The starting design is an antibody Fv set against a toxin from Alphaproteobacteria.

Target: MTIRLSGQAKSDLEEIRTYTVETWGRDQWLVYYRQLVTAFERITGDPDAGRDRSLFVPGMRSVNCQRHVIFYKRLDAADGAAVILRIVHQRRNMPALVYYEDLDGG

Starting design: VH: QVQLVQSGAEVKKPGASVKVSCKASGYNFTESSYEWVRQAPRQGLEWMGEIAPRRGLTRLNQKFKDRVTMTRDTSTSTVYMELSSLRSEDTAVYYCARTALTTFDTYWGQGTLVTVSS VL: DIVMTQTPLSLSVTPGQPASISCRSSQSLDDSMGVTYLYWYLHKPGQPPQLLIYEGSNRASGVPDRFSGSGSGTDFTLKISRVEAEDVGVYYCMQDFQYPNTFGGGTKVEIK

This is the structural model for those sequences.
């Protein structure tokens, strides 16, 4: 199973990097980034383990990593790829998630 | 301020239907989901189902699937639970609650007592 | 469905004494990141349920630190270090990992 980041997930990651570096420095960002990468690797190993979020986006699941929630779904492609949809702070409302139902056609 | 305000108590006869409303304010209605939980007298809490208002999609506890309908009206920020073919064991307090996609705090309505008496 | 089993069914506690409530799930509530989708609620008569603990061990906003949650996998515990009069009610564990969401049977806590 391969992992891809959506364009919005890449932007989310950059925002987390910028905030973390500005607030706590580069060393803290590197620690946090490794935790996120570990979470992505675990999604690859067991993409069905997360919480079912299909009421919002068909096939979507989520897992928590530290202070963020990682939203993802498995693509229907034969290679079994999963796409990270968003990486969102636990205390934020999530209006943008409902747009991701269109990713299956990508 | 987040508030969930439910419709008032109802008394129904067996075989009738009841429709309980839950009006949300203070946050984005279409980007949340709402669940219904009931408690019969001297019993525990029981999850009935969930509705996501943006598309109106529901996930219902199979125990109630043929008797429960959950709908919403986005123009009034209101979700509804309708329970049909009422039985005396459906006498309960019915709560609506906001279901968080993240670990954001949970908000509950005040409860609606439905009494089914023969 | 995930079955949630609470023990004991009731507790009668002298004010100021500790209380401990167990909850067991029929399958693991941990995701692949080690996060536990287990919640504790307090339901006082005449009030809606109140969230006490989310994700196994985190206190909800405004919940006193005498409440603590612990456990993972299938075994979970809620502890009250010193029971006070306002703690009376029925405590429920609940899982939010898999539909349908399910509650434990409840534990009634009373003051002796």
């Amino acid at each position: 199973m391969t992992i891809r980041l959506s364009g919005q997930a890449k932007s989310d990651l950059e925002e987390i990097r910028t905030y973390t570096v500005e607030t706590w420095g580069r060393d803290q960002w590197l620690v946090y980034y490794r935790q996120l990468v570990t979470a992505f690797e675990r999604i690859t190993g067991d993409p069905d383990a997360g919480r079912d979020r299909s009421l919002f986006v068909p096939g979507m699941r989520s897992v928590n990593c530290q202070r963020h929630v990682i939203f993802y779904k498995r693509l229907d492609a034969a290679d079994g790829a999963a796409v990270i949809l968003r990486i969102v702070h636990q205390r934020r409302n999530m209006p943008a998630l409902v747009y991701y139902e269109d990713l299956d056609g990508g | 301020q987040v508030q969930l305000v439910q419709s008032g108590a109802e008394v129904k006869k067996p075989g009738a239907s009841v429709k309980v409303s839950c009006k949300a304010s203070g946050y984005n209605f279409t980007e949340s989901s709402y669940e219904w939980v009931r408690q019969a007298p001297r019993q525990g809490l029981e999850w009935m189902g969930e509705i996501a208002p943006r598309r109106g999609l529901t996930r219902l506890n199979q125990k109630f699937k043929d008797r429960v309908t959950m709908t919403r009206d986005t123009s009034t920020s209101t979700v509804y639970m309708e329970l049909s073919s009422l039985r005396s064991e459906d006498t309960a307090v019915y709560y609506c609650a906001r279901t968080a996609l993240t670990t954001f705090d949970t908000y509950w309505g005040q409860g609606t007592l439905v009494t089914v008496s023969s | 469905d995930i079955v949630m089993t609470q023990t004991p069914l009731s507790l009668s506690v002298t004010p100021g004494q500790p209380a401990s409530i167990s909850c067991r799930s029929s399958q693991s509530l941990d995701d692949s990141m080690g996060v536990t989708y287990l919640y504790w609620y307090l339901h006082k008569p005449g009030q809606p349920p109140q969230l006490l603990i989310y994700e196994g061990s985190n206190r909800a906003s405004g919940v006193p630190d005498r409440f603590s949650g612990s456990g993972s996998g299938t075994d979970f515990t809620l502890k009250i270090s010193r029971v006070e009069a306002e703690d009376v009610g029925v405590y429920y564990c609940m899982q939010d990992f898999q539909y349908p969401n399910t509650f434990g049977g409840g534990t009634k806590v009373e003051i002796k």

Binder residues are marked HC (heavy chain) or LC (light chain) and numbered sequentially along each chain; unmarked residues are the target's. The HC loops cover Leu55, Phe56 and Phe71, while the LC loops meet Arg42, Arg51 and Asn64. All structures and binding effects here are computed predictions, not laboratory measurements. Each mutant is compared with the parent, the best design so far.

Problem. In CDR-L1, LC Asp31 grazes Ala49 and Val63. With aspartate 31 to glutamate, is the mutant predicted to hold the target as well as before?

Solution. No, it is predicted to hold less well. No reliable pose emerges, and the sparse original contacts do not explain why.

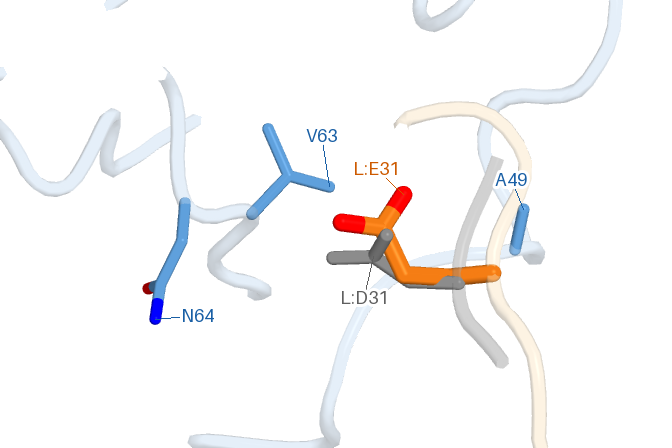
LC aspartate 31 (gray) to glutamate (orange), with target Ala49, Val63 and Asn64 (blue). These views use one predicted model apiece and draw its polar contacts as dashes; the text follows the consensus of the predictions, so the two can differ.

Problem. At the same site, is predicted binding lower or higher after LC aspartate 31 to glycine?

Solution. Lower, again without a dependable modelled pose. Glycine may leave the loop too flexible.

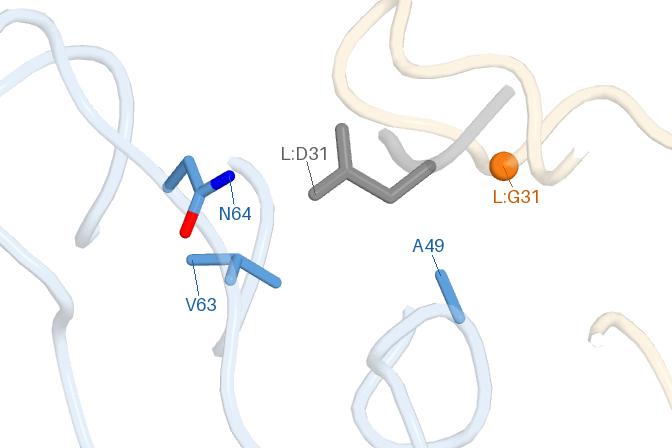
LC aspartate 31 to glycine, with Ala49, Val63 and Asn64.

Problem. HC Thr58 (CDR-H2) brushes Leu55, and LC Tyr37 (CDR-L1) skims Ser62, Val63 and Asn64. Do HC threonine 58 to serine and LC tyrosine 37 to asparagine strengthen the predicted hold?

Solution. No, computed binding stays roughly level. HC Ser58 still brushes Leu55, and LC Asn37 just reaches Arg51. Neither original side chain seems essential here.

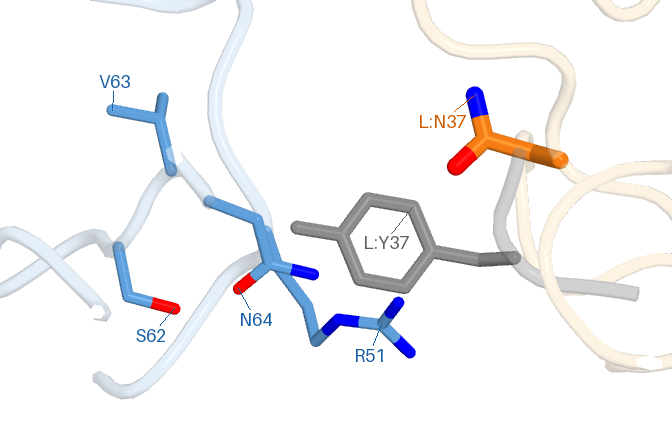
LC tyrosine 37 to asparagine, with Arg51, Ser62, Val63 and Asn64.

Problem. HC Ser33 (CDR-H1) rests on Phe56, and HC Arg54 (CDR-H2) on Val98. With HC serine 33 to tryptophan and arginine 54 to phenylalanine, is the modelled hold as good as before?

Solution. No, it is predicted to weaken, and the pose is uncertain. Two bulky rings may crowd this patch, though either alone could be responsible.

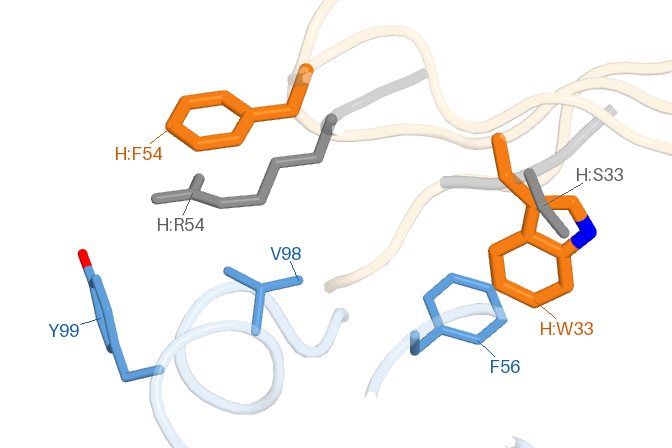
HC serine 33 to tryptophan and arginine 54 to phenylalanine, overlaid on the parent's pose near Phe56 and Val98.

Problem. LC Asp31 lies lightly against Ala49 and Val63. Is computed binding lower or higher after aspartate 31 to tyrosine?

Solution. Lower, with no trustworthy placement predicted. The ring may be too large for this spot.

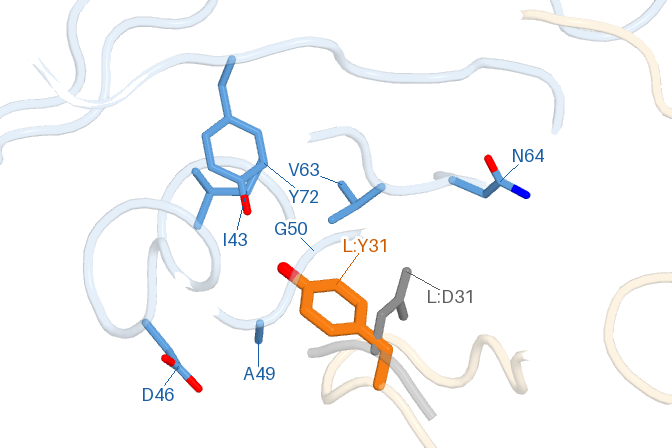
LC aspartate 31 to tyrosine, with Asp46, Ala49, Gly50 and Val63.

Problem. HC Arg59 (CDR-H2) forms a salt bridge with Asp52, hydrogen-bonds to Ser54 and leans on Leu55; LC Asp31 grazes Ala49 and Val63. Do HC arginine 59 to lysine and LC aspartate 31 to valine strengthen predicted binding?

Solution. No, the prediction hardly moves. The lysine keeps only Leu55, and the valine skims Ala49 and Gly50. The arginine's polar contacts look dispensable, unless the valine offsets their loss.

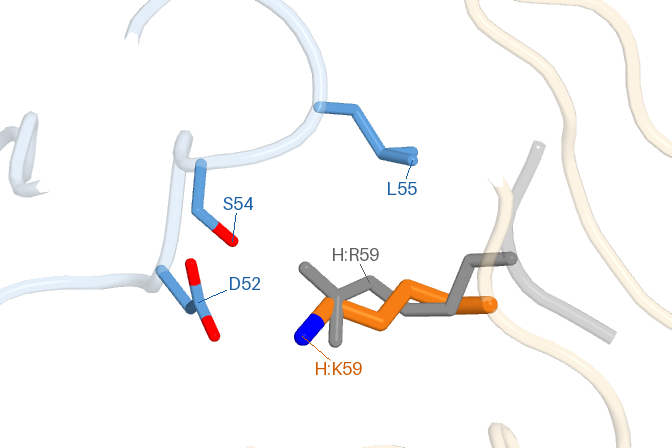
HC arginine 59 to lysine, with Asp52, Ser54 and Leu55.

Problem. HC Ala100 (CDR-H3) has no lasting contact, and LC Tyr37 skims Ser62 through Asn64. With HC alanine 100 to proline and LC tyrosine 37 to aspartate, is the mutant expected to hold as well?

Solution. Yes, about as well in the model. The proline stays out of contact, while LC Asp37 forms a salt bridge with Arg51. Losses elsewhere, including LC Glu55's hydrogen bond to Asn64, may cancel that gain.

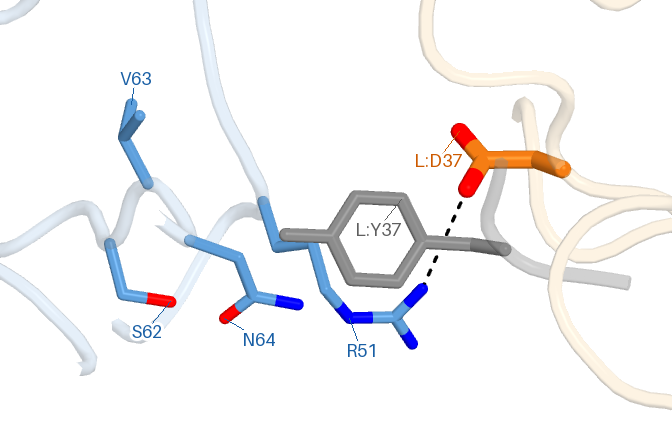
LC tyrosine 37 to aspartate, with Arg51, Ser62, Val63 and Asn64.

Problem. LC Phe97 (CDR-L3) only just reaches Ala49. Is predicted binding lower or higher after phenylalanine 97 to isoleucine?

Solution. Neither; the prediction is essentially the same. Isoleucine makes no persistent contact, suggesting the ring contributes little.

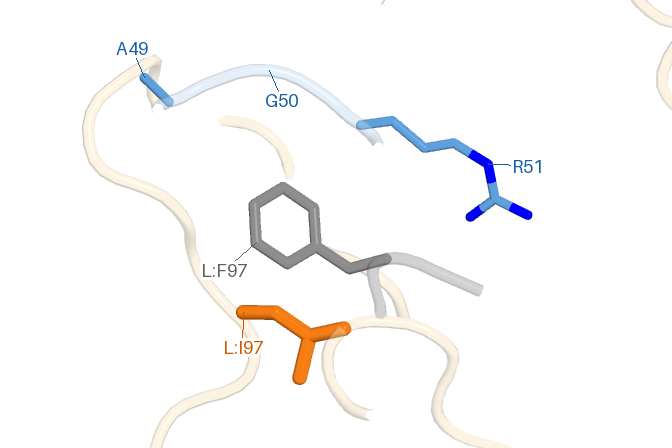
LC phenylalanine 97 to isoleucine, with Ala49, Gly50 and Arg51.

Problem. In CDR-H3, HC Leu101 nestles against Arg53, Phe56 and Phe71, while HC Thr102 meets Val69 and Phe71 and hydrogen-bonds to Gln90's backbone. Do HC leucine 101 to tryptophan and threonine 102 to phenylalanine strengthen the modelled hold?

Solution. No, predicted binding weakens, with no settled pose. This largely hydrophobic surface may lack room for both rings.

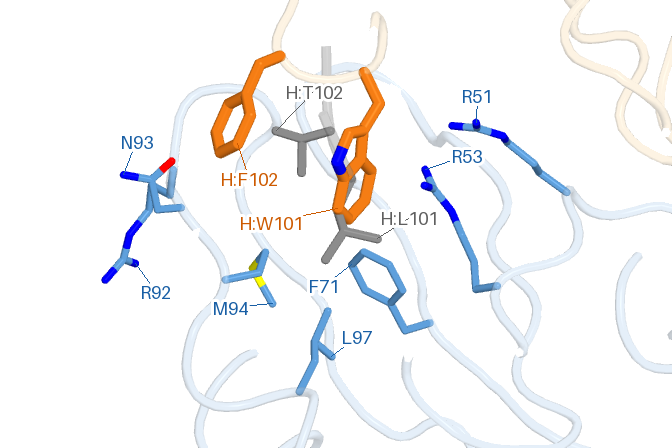
HC leucine 101 to tryptophan and threonine 102 to phenylalanine, overlaid on the parent's pose near Arg53, Phe71 and Met94.

Problem. HC Thr103 (CDR-H3) brushes Gln90. With threonine 103 to valine, is the predicted hold as good as before?

Solution. Yes, just as good in the model. Valine finds no regular partner, so threonine's faint contact probably matters little.

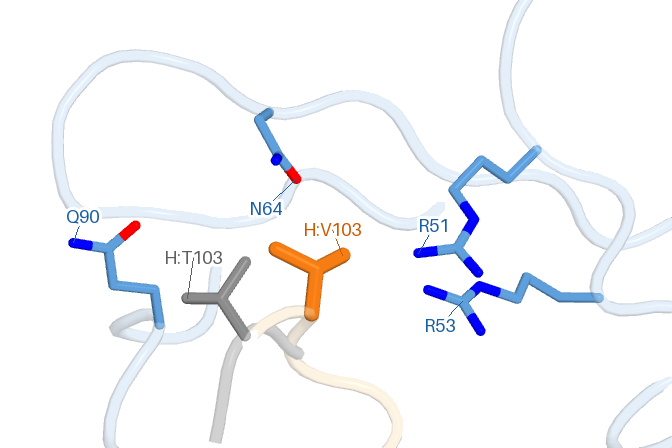
HC threonine 103 to valine, with Arg51, Arg53, Asn64 and Gln90.

Problem. LC Met33 (CDR-L1) lies against Ala39, Arg42 and Val63. Is computed binding lower or higher after methionine 33 to leucine?

Solution. Predicted binding is higher, and this mutant becomes the parent. Leucine sits against Arg42 and Ala49; LC Asp31 gains a hydrogen bond to Gly50's backbone, and LC Ser32 meets Asp46. The shorter, branched side chain may seat the loop more closely.

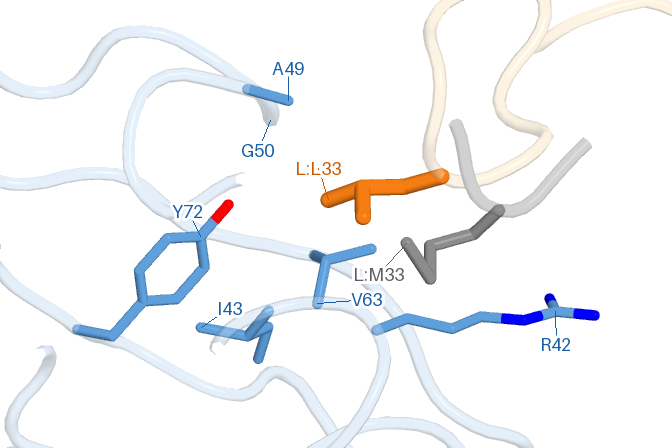
LC methionine 33 to leucine, with the earlier binder overlaid on the new pose near Arg42, Ala49 and Val63.

Problem. HC Thr103 still only brushes Gln90. Does threonine 103 to asparagine strengthen the predicted hold?

Solution. Yes, modelled binding strengthens, and the substitution is kept. Asparagine hydrogen-bonds to Gln90's backbone, and salt bridges form from HC Arg55 to Glu101 and LC Glu55 to Arg51. The amide probably supplies a bond that threonine misses and valine's side chain cannot make.

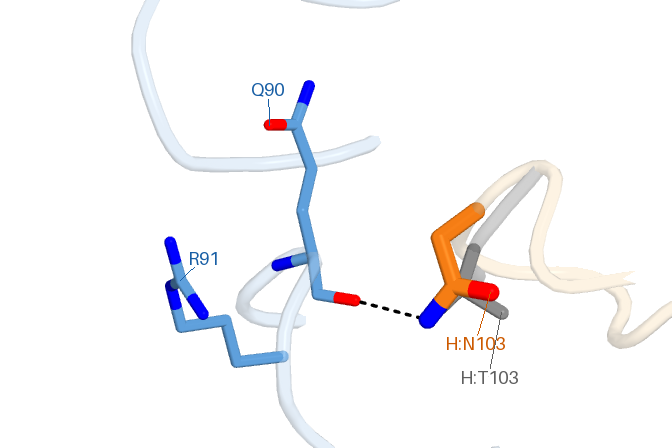
HC threonine 103 to asparagine, with Gln90 and Arg91.

Problem. HC Asn103 bonds to Gln90, and LC Tyr37 now rests on Arg51 and hydrogen-bonds to its backbone. With HC asparagine 103 to leucine and LC tyrosine 37 to arginine, is the mutant expected to hold as well?

Solution. No, the predicted hold is far weaker. Both residues touch their partners but lose the hydrogen bonds, and LC Arg37 puts positive charge beside Arg51. Repulsion and lost bonds may both contribute.

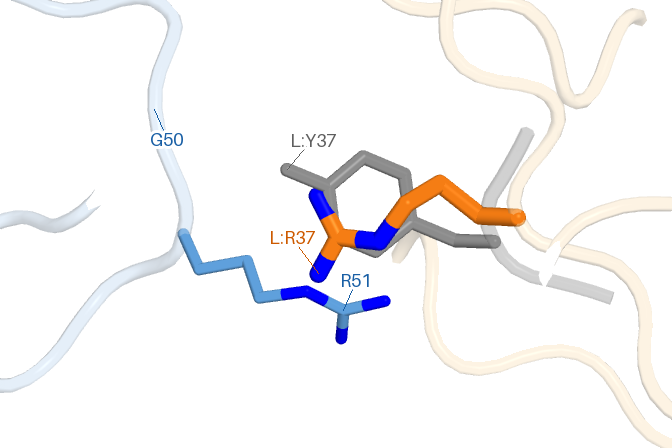
LC tyrosine 37 to arginine, with Gly50 and Arg51.

Problem. HC Arg54 now covers Phe56 and Leu97, hydrogen-bonding to the latter's backbone, and LC Asp31 grazes Gly50. Is predicted binding lower or higher after HC arginine 54 to leucine and LC aspartate 31 to asparagine?

Solution. Lower, in the model. The leucine keeps only Phe56; the asparagine bonds to Ala49's backbone, while LC Tyr37 loses its bond to Arg51's. The losses may outweigh the gain, but neither substitution can be singled out.

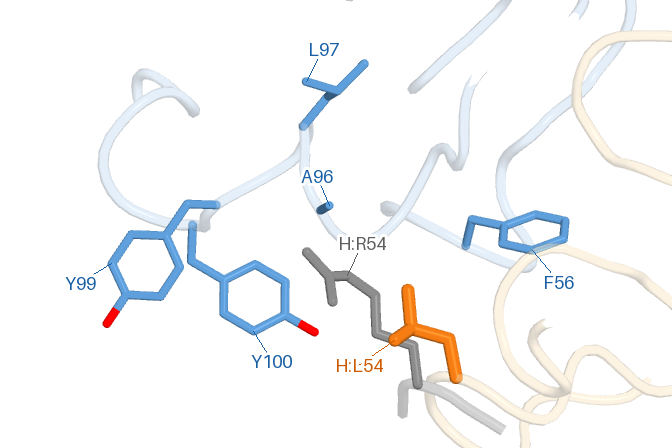
HC arginine 54 to leucine, with Phe56, Ala96 and Leu97.

Problem. HC Thr30 (CDR-H1) skims Phe56, and HC Arg54 engages Phe56 and Leu97. Do HC threonine 30 to leucine and arginine 54 to leucine strengthen computed binding?

Solution. Yes, predicted binding strengthens, and both enter the parent. HC Leu54 rests on Phe56 and Leu97, and HC Leu30 lightly touches both. Together they may cover this hydrophobic patch better; the fate of HC Leu54 seems to depend on its companion substitution.

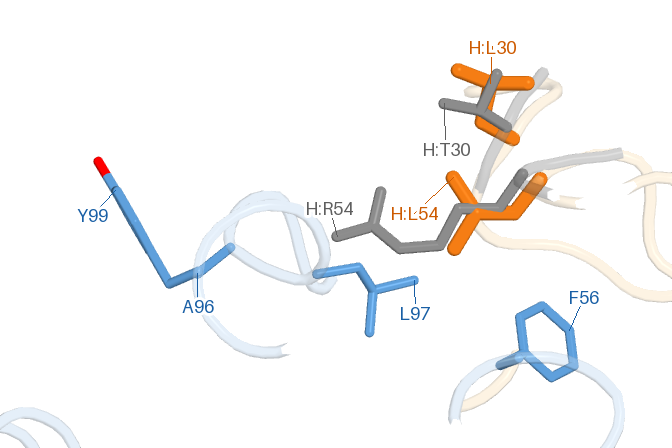
HC threonine 30 to leucine and arginine 54 to leucine, with Phe56 and Leu97.

Problem. HC Thr102 meets Phe71, Val88 and Gln90 and hydrogen-bonds to the backbones of Gln90 and Arg92; LC Asp30 (CDR-L1) has no lasting contact. With HC threonine 102 to leucine and LC aspartate 30 to valine, is the predicted hold as good?

Solution. Yes, and even better in the model, so both are kept. HC Leu102 gives up the hydrogen bonds but fits against Val69, Phe71, Val88, Gln90 and Arg92, while LC Val30 stays out of contact. Fuller hydrophobic packing is plausible, though neither substitution is tested alone.

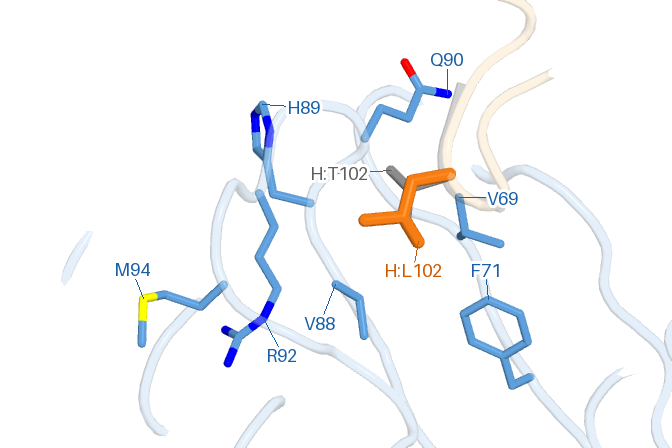
HC threonine 102 to leucine, with Val69, Phe71, Val88, Gln90 and Arg92.

Problem. HC Ser33 rests on Phe56. Is modelled binding lower or higher after serine 33 to leucine?

Solution. Neither; predicted binding is essentially unchanged. Leucine only skims Leu55 and Phe56, so its bulk apparently adds no useful packing.

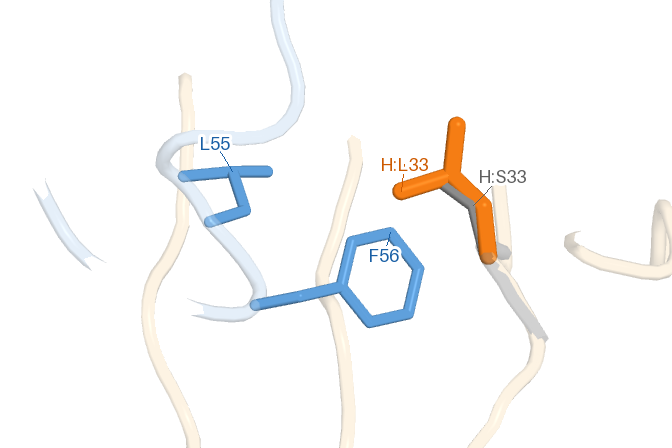
HC serine 33 to leucine, with Leu55 and Phe56.

Problem. HC Glu50 (CDR-H2) leans on Leu55. Does glutamate 50 to phenylalanine strengthen the predicted hold?

Solution. No, computed binding gets much weaker, with no reliable pose. Despite the hydrophobic neighbour, a rigid ring may not fit.

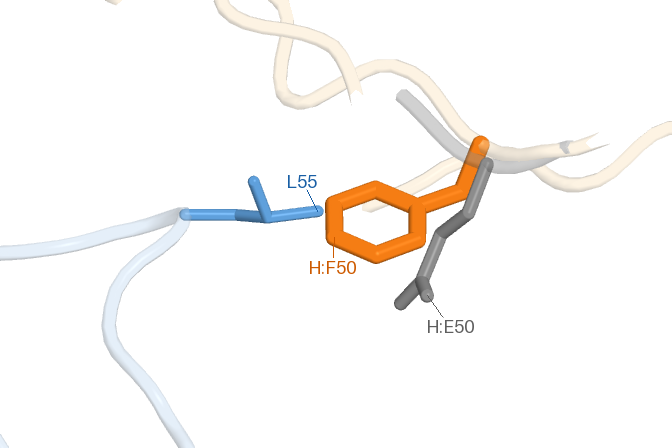
HC glutamate 50 to phenylalanine, overlaid on the parent's pose beside Leu55.

The best design of the series carries HC Leu30, Leu54, Leu102 and Asn103, with LC Val30 and Leu33. It is predicted to bind far better than the start, with a confidently modelled interface.

Final design: VH: QVQLVQSGAEVKKPGASVKVSCKASGYNFLESSYEWVRQAPRQGLEWMGEIAPLRGLTRLNQKFKDRVTMTRDTSTSTVYMELSSLRSEDTAVYYCARTALLNFDTYWGQGTLVTVSS VL: DIVMTQTPLSLSVTPGQPASISCRSSQSLVDSLGVTYLYWYLHKPGQPPQLLIYEGSNRASGVPDRFSGSGSGTDFTLKISRVEAEDVGVYYCMQDFQYPNTFGGGTKVEIK

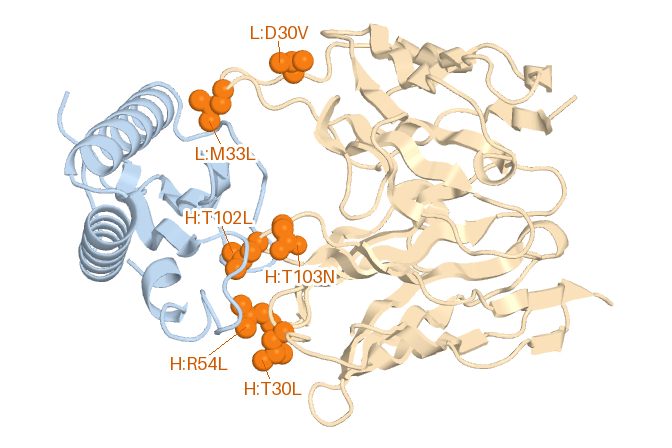
The final complex, with the target pale blue, the binder pale orange and side chains that differ from the start as orange spheres.

The predictions favor medium-sized aliphatic side chains on this target's hydrophobic surfaces: leucines at HC 101 and 102 around Phe71, at HC 30 and 54 together near Phe56, and at LC 33 against Arg42 and Ala49. Polar contacts complete the interface. An amide at HC 103 bonds to Gln90's backbone, LC Glu55 and LC Asp96 pair with Arg51, HC Asp105 with Arg91, and HC Arg59 with Asp52.

The predictions disfavor phenylalanine at HC 50 and glutamate, glycine or tyrosine at LC 31. On the evidence of paired substitutions only, they also argue against aromatic pairs at HC 33 and 54 or HC 101 and 102, and against positive charge beside Arg51.